# A nanobody against a DnaD domain protein

Target, a DnaD domain protein from the Terrabacteria group: MEWYEQPYFHHRDWILSHLEEFQLSEKEILLILVLDFFNEHSQLISLSQLSQKLGESESEVEKQLSSLLEKGYLEIRSSKTGPVFDLKGLFLHDRQEVEIKSDLFSIFDQNFNRPLSSTELQKLSDWQKKYDVKVILWALREALINEKVSFPYIETCILSAYADSVKLKEILEDQR

Starting nanobody, numbered sequentially along the chain: EVQLVESGGGLVQAGGSLRLSCVASGITEGIRSMAWYRQPPGNERDWVATIIRDYPAYADSVKGRFTVSRDNAKNTLYLQMNSLEPEDTATYYCWDFSRGIWGQGTLVTVSS

Structure prediction before any mutation:
Amino acid sequence: MEWYEQPYFHHRDWILSHLEEFQLSEKEILLILVLDFFNEHSQLISLSQLSQKLGESESEVEKQLSSLLEKGYLEIRSSKTGPVFDLKGLFLHDRQEVEIKSDLFSIFDQNFNRPLSSTELQKLSDWQKKYDVKVILWALREALINEKVSFPYIETCILSAYADSVKLKEILEDQR
Amino acid sequence: EVQLVESGGGLVQAGGSLRLSCVASGITEGIRSMAWYRQPPGNERDWVATIIRDYPAYADSVKGRFTVSRDNAKNTLYLQMNSLEPEDTATYYCWDFSRGIWGQGTLVTVSS
């Protein structure tokens, strides 16, 4: 499961937080947001629905869809109910795929009070590969207790736990 | 009222070819964005191909073998199916993306 496929990942917050990274017109941005909304609700999409939502002709919507497909921000994939305009290309815009377990992502997302950046998501994925999830969650709790909720501080806490074998053993025995 | 009627299905030997047609009636501005689906016997309906303006897309199982196209003068969507396999046996439906409507279906049977 990809990082952007996690159950609690807020797609539209992420898209709006990263708009400057993409080559998108105002109309293309609105189309992306509407497609994401329809995909989230598993709705079969028609041009007349998109035209009505966007206040644009069907011809104009087709031009925008074709542009996003050509740019690689959208792809068409199979589903049981019809073709889906998948935003995979937008989330994987010339970056390595990031895989994060859903419960770990949810806990971090809830405690940061903002969307996580692409750099922060990559860091969390790297930690998941290098460190035990219990230690990562312990470090997040330490950051919350000390009111220093940041990735540099959390990493410092992780590293301090691995430098102290007694503390590490206590954390790994999962007392919370 | 817009209606979609598929034709061109039939029995064909493995390795053979068929060309399906989907004629749209009740349309004055032509067809532009359309798709093909298929329903294998006893199974759910699967997406096969889509064309958005001039941008075609295909399911992985048919890439390189099937080609979607249209003729706006005839309000007709085509599916050229080459190198047919028994797994391609299904009822094929066209879908009008603009209006959200299905055609009636045409049966394709591929014998081994």

All structures and outcomes here were predicted, with no binding measurements behind them.

## The CDR loops and the target's Glu62 helix

The first design combined Arg53→Met in CDR2 with Gly100→Arg in CDR3. Arg53 had rested against the target's helical Glu62 and Lys63, while Gly100 only grazed target Ser46. The pair was predicted to be harmless but no improvement, so the starting nanobody remained the reference, the best design so far. Met53 kept both contacts and added target Ser66 and a backbone hydrogen bond to Glu62, while Arg100 lay against Ser46. These and other added contacts did not translate into a higher rank.

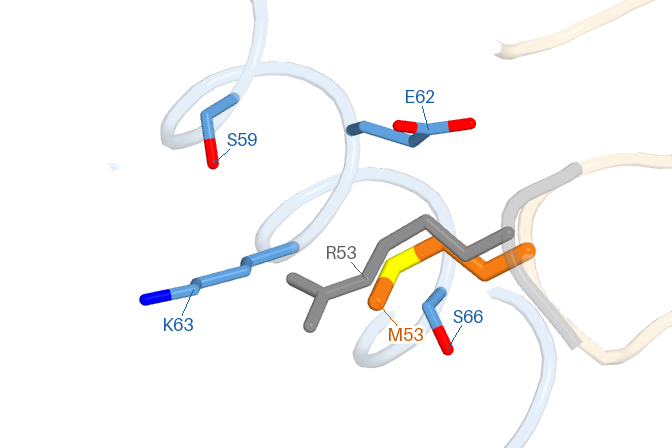
Arg53→Met, with the old side chain gray, the new one orange, and target Ser59, Glu62, Lys63 and Ser66 blue. Here and below, any dashes link polar atoms that lie close in one sampled model; some don't hold up in repeat predictions, and the text doesn't count them.

Next came Tyr55→Phe in CDR2 and Phe97→Tyr in CDR3. Tyr55 had touched target Leu69; Phe97 had sat against target Ile45, Ser46, Leu47 and Phe85, with a backbone hydrogen bond to Leu47. This design ranked far higher and became the reference. Phe55 spread across target Ser66, Leu69 and Glu70, perhaps fitting the helix more easily without a hydroxyl. Tyr97 kept Leu47, Phe85 and the backbone bond, and neighbouring Ser98 gained a hydrogen bond to target Glu58. This comparison alone could not divide the credit.

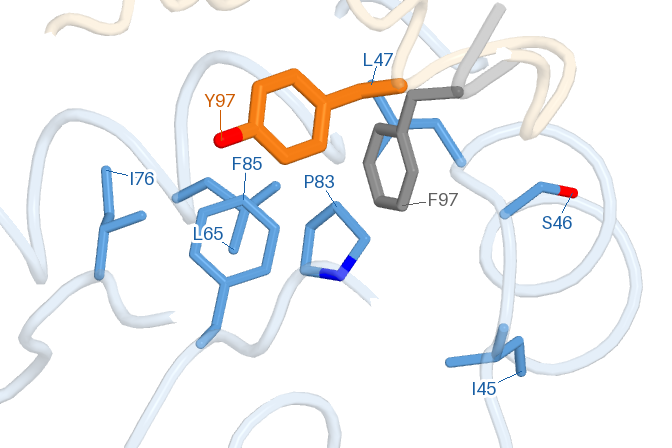
Phe97→Tyr among target Ile45, Ser46, Leu47 and Phe85.

Arg32→Lys in CDR1 was then paired with Arg53→Asp. Both arginines had contacted target Glu62, Arg32 through a salt bridge. The mutations were predicted to be very harmful and were dropped. Lys32 preserved the salt bridge, but Asp53 only brushed target Lys63 and Ser66. Lost packing and a negative charge near Glu62 may have cost something in this setting.

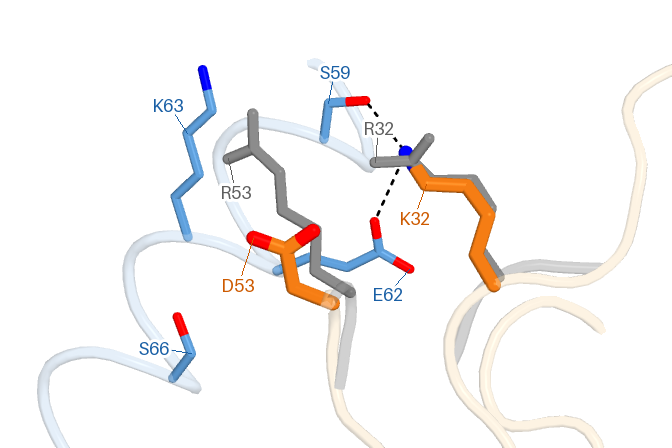
Arg32→Lys and Arg53→Asp beside target Ser59, Glu62, Lys63 and Ser66.

## CDR3 and the target surface around Ser46

Another design carried Glu29→Asp in CDR1 and Tyr97→Phe. Glu29 had no stable target contact, whereas Tyr97 lay against target Leu47 and Phe85. It ranked far below the reference. Asp29 stayed unengaged, and Phe97 kept the packing and added target Ser46 but lost the backbone bond to Leu47. Binder Ser98 also lost its bond to target Glu58. Position 97 was the likelier cause, being the one at the interface.

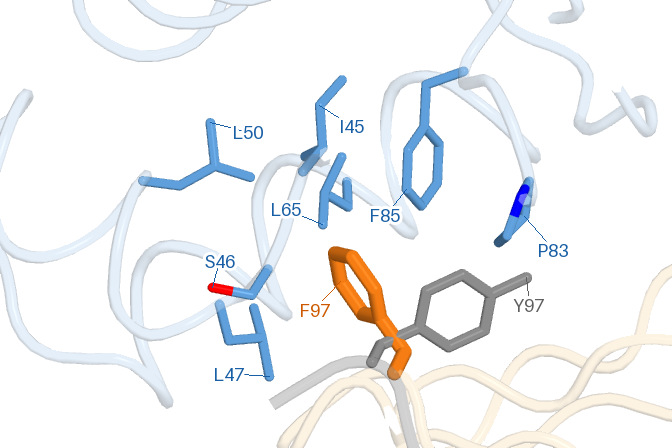
Tyr97→Phe with target Ser46, Leu47, Pro83 and Phe85.

Ser33→Asp and Gly100→Ile replaced a CDR1 serine hydrogen-bonded to target Glu62 and the glycine skimming target Ser46. The prediction was strongly harmful. The nanobody could not be placed reliably, so its new contacts were unknown. Asp33 might have been repelled by Glu62, or the branched isoleucine might have fitted poorly.

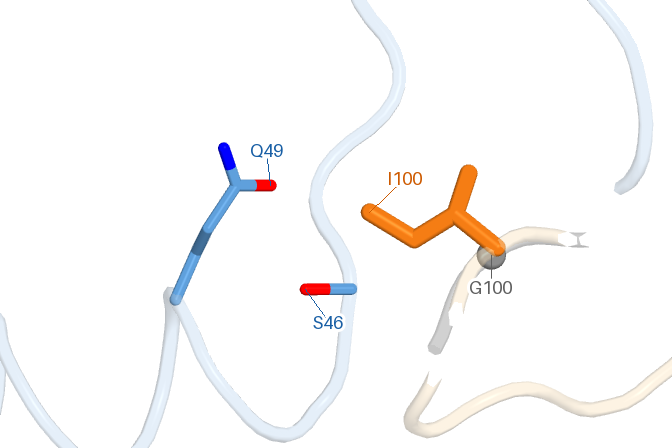
Gly100→Ile, laid onto the reference pose, near target Ser46 and Gln49.

Arg32→Lys and Arg53→Asp returned, this time with Gly100→Ala. The arginines had leaned on target Glu62, and the glycine had scarcely reached target Ser46. The design ranked higher, and all three mutations entered the reference. Ala100 settled against Ser46, Lys32 hydrogen-bonded to target Ser59, and Asp53 sat against Glu62 despite their like charges. Since the other two mutations had ranked far lower without it, alanine made the difference in this background. Its methyl group may have filled a small gap or steadied CDR3.

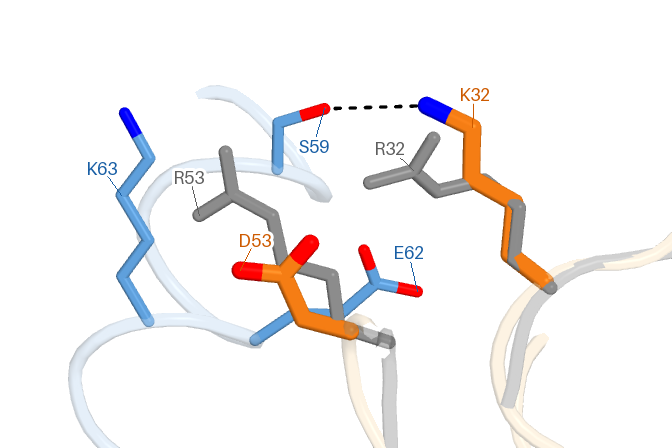
Arg32→Lys and Arg53→Asp facing target Ser59, Glu62 and Lys63.

## CDR2 and the target surface around Ser66

Thr50→Tyr, Phe55→Ser and Arg99→Ser were made together. Thr50 had touched Ile76 on a target strand, Phe55 had covered target Ser66, Leu69 and Glu70, and Arg99 had just reached target Ser46. The result ranked much lower. Tyr50 contacted Leu69 and Ile76, Ser55 hydrogen-bonded to Ser66 and Glu70, and Ser99 made no lasting contact. Backbone bonds from binder Arg45 to target Ser78 and binder Tyr97 to target Leu47 disappeared. The new polar contacts may have been a poor substitute for the ring at 55, or the larger Tyr50 may have shifted the nanobody.

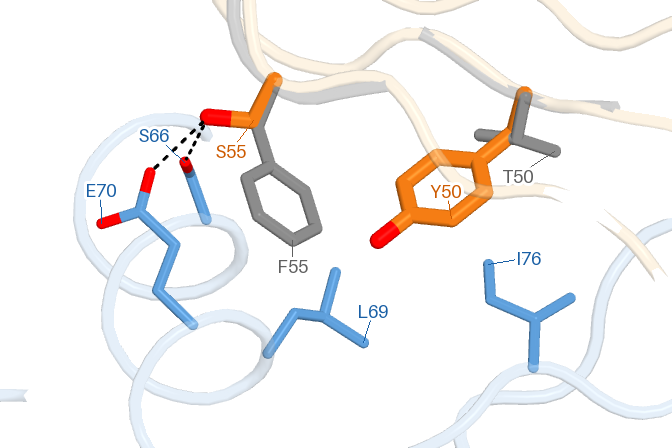
Phe55→Ser and Thr50→Tyr with target Ser66, Leu69, Glu70 and Ile76, the old binder laid onto the new pose.

Pro56→Val changed a CDR2 residue with no persistent target contact. It was predicted to be helpful and joined the reference. Val56 did not engage the target either, but nearby binder Ile52 gained a backbone hydrogen bond to target Ser66. Removing proline's backbone restriction plausibly let the loop settle against the helix.

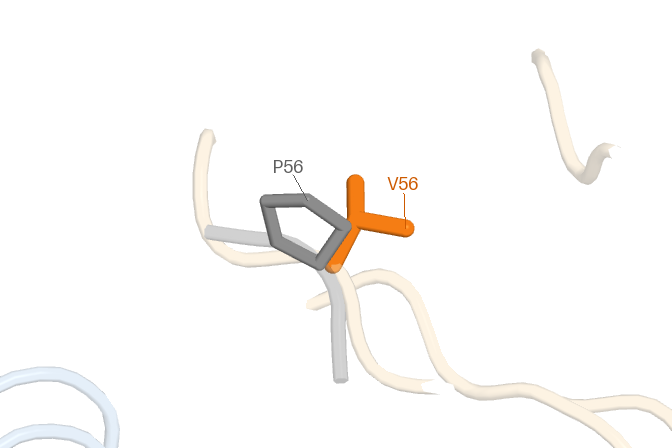
Pro56→Val, with no target residue near enough to be drawn.

## The loops facing target Leu47, Glu62 and Phe85

The next design combined Asp53→Glu, Tyr97→Asn and Arg99→Asp. On the target, Asp53 had been close to Glu62, Tyr97 against Leu47 and Phe85, and Arg99 at the edge of Ser46. It ranked far lower, and no dependable binding arrangement emerged. Taking an aromatic ring off a hydrophobic patch was one plausible cause, and adding negative charge near an acidic surface was another.

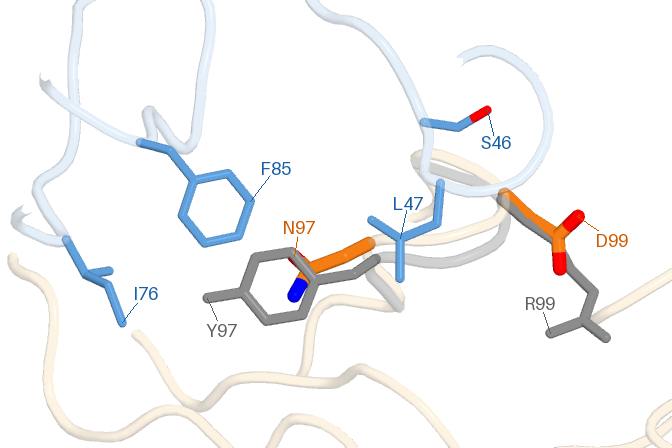
Tyr97→Asn and Arg99→Asp, laid onto the reference pose, with target Ser46, Leu47, Ile76 and Phe85.

Asp53→Asn, Phe55→Asp and Tyr97→Phe altered, respectively, the residue near target Glu62, the ring over target Leu69 and Glu70, and the ring on target Leu47 and Phe85. Together they were predicted to be very harmful. The model left the nanobody's position uncertain. Any relief of repulsion at 53 may have been outweighed by placing an acid beside Leu69 and Glu70, or by losing the tyrosine.

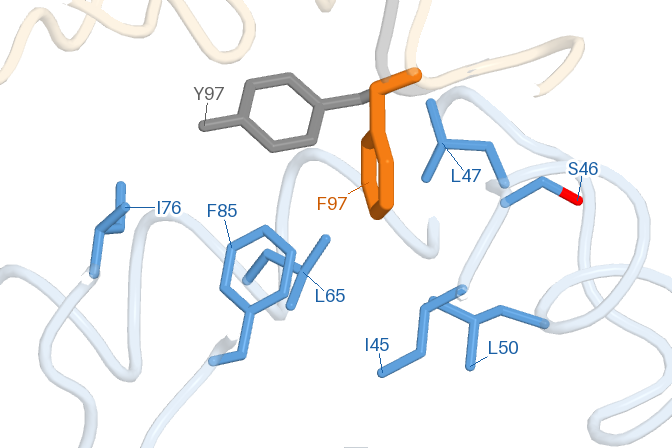
Tyr97→Phe near target Leu47, Leu50, Leu65 and Phe85.

Lys32→Asn, Trp95→Glu and Ser98→Tyr followed. Lys32 had formed a salt bridge with target Glu62, Trp95 had rested on target Pro83, and Ser98 had hydrogen-bonded to target Glu58 and the backbone of Ser48. This design ranked far below the reference and yielded no trustworthy complex. Losing the charge pair, exchanging a ring for an acid, or crowding the serine's site could each have contributed.

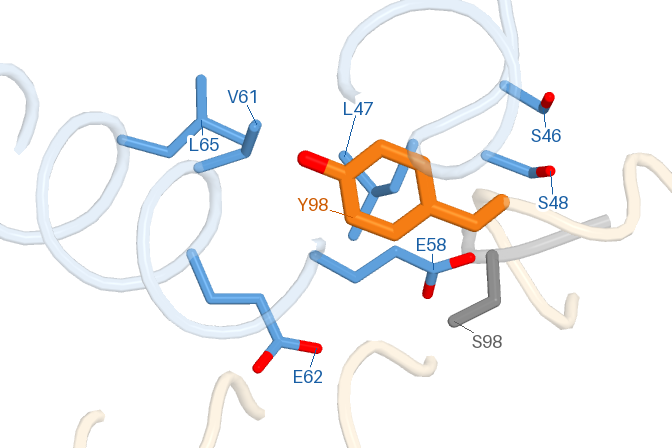
Ser98→Tyr, laid onto the reference pose, among target Ser48, Glu58, Val61 and Glu62.

Ile52→Val and Tyr97→Val changed two residues that shared target Phe85. Ile52 had also contacted target Glu62 and Ser66, and Tyr97 target Leu47. The pair was predicted to do considerable harm. With no reliable placement, contacts could not be assigned, but two shorter side chains may have left Phe85 poorly covered.

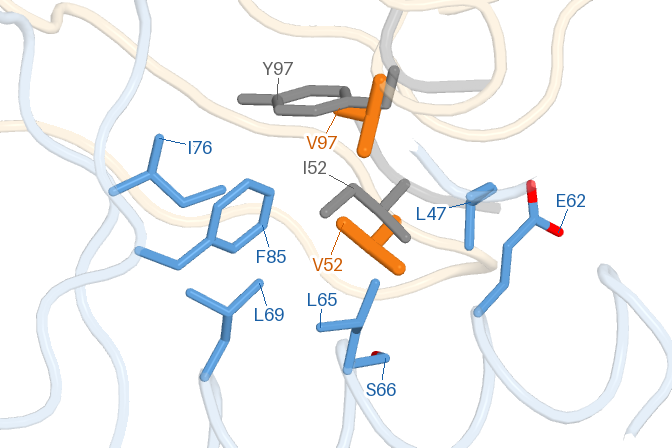
Ile52→Val and Tyr97→Val around target Leu47, Glu62, Ser66 and Phe85.

Tyr97→Phe was then made alone, removing only the hydroxyl from the ring on target Leu47 and Phe85. The design ranked far lower. Phe97 kept both contacts and the backbone bond, and even reached target Ile76 and Pro83. Elsewhere, binder Trp47 lost Ile76 and binder Ile52 lost its bond to target Ser66. The hydroxyl therefore mattered to the prediction, although no hydrogen bond was seen for it and the local contacts did not explain the size of the drop.

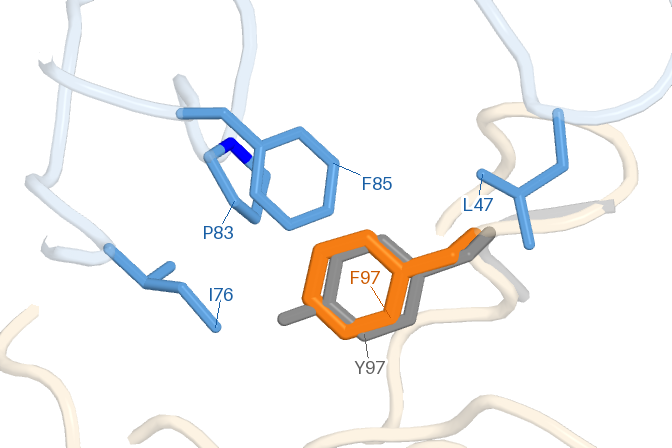
Tyr97→Phe beside target Leu47, Ile76, Pro83 and Phe85.

Lys32→Arg restored the original residue at the salt bridge to target Glu62. It was predicted to be harmless, ranking about level, and the reference kept lysine. Arg32 made the same contacts, suggesting that either positive side chain served.

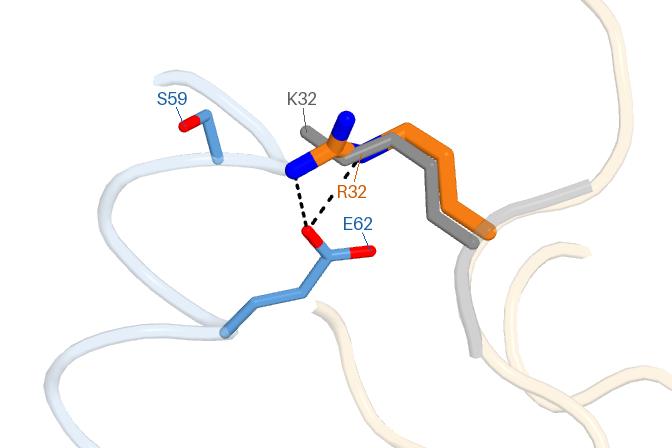
Lys32→Arg next to target Ser59 and Glu62.

Glu29→Asp was also paired with Tyr97→Leu. Glu29 had remained off the interface, with Tyr97 on target Leu47 and Phe85. The combination ranked much lower. Asp29 made no steady contact, and Leu97 retained the tyrosine's partners and backbone bond. Despite some new contacts elsewhere, binder Lys32 lost its salt bridge, and binder Ile52 lost target Glu62 and Ser66. Leucine may have seated the nanobody differently against the helix, though its effect was not isolated.

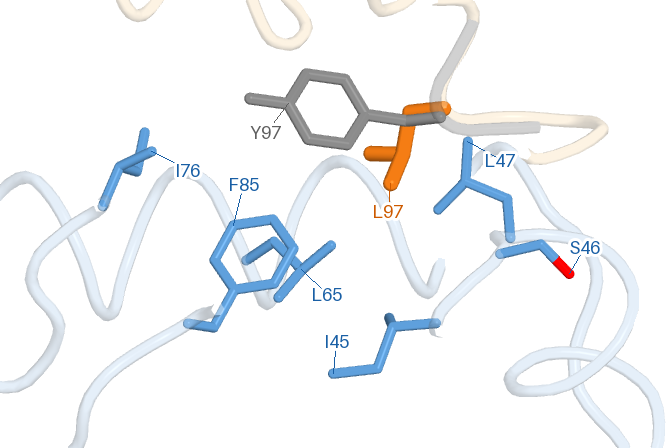
Tyr97→Leu among target Ser46, Leu47, Ile76 and Phe85.

## The interface as a whole

The best design was the one that added Pro56→Val to Arg32→Lys, Arg53→Asp, Tyr55→Phe, Phe97→Tyr and Gly100→Ala. It ranked far above the start, with a confidently predicted interface.

Its sequence: EVQLVESGGGLVQAGGSLRLSCVASGITEGIKSMAWYRQPPGNERDWVATIIDDFVAYADSVKGRFTVSRDNAKNTLYLQMNSLEPEDTATYYCWDYSRAIWGQGTLVTVSS

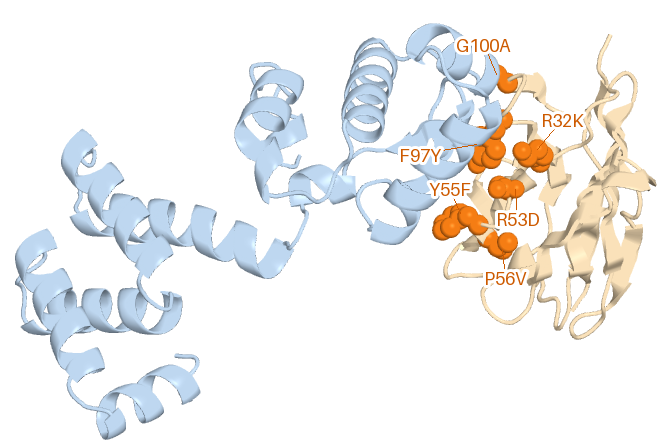
The whole complex, with the target pale blue, the nanobody pale orange and the side chains that differ from the start as orange spheres.

In CDR3, the predictions favored tyrosine at 97 against target Leu47 and Phe85; every design that replaced it ranked far lower, even with phenylalanine alone. They also favored alanine over glycine at 100, beside target Ser46. Binder Ser98 supplied hydrogen bonds to target Ser48 and Glu58, while the aromatic Tyr37, Trp47, Trp95 and Trp102 covered target Ile76 and Pro83.

Along the target helix, the favored designs offered Glu62 a positive side chain at binder position 32, either lysine or arginine, and a hydrogen-bonding serine at 33. In CDR2 they placed hydrophobic Ile52 on target Phe85 and Phe55 on target Leu69, with valine preferred to proline at 56. Asp53 was carried along without evidence that it helped.

The predictions argued most clearly against replacing Tyr97. They also disfavored designs that shrank binder Ile52 or Phe55, enlarged Thr50 or Ser98, or put acids at 33, 55, 95 or 99, although each of those mutations was tried only in combination with others.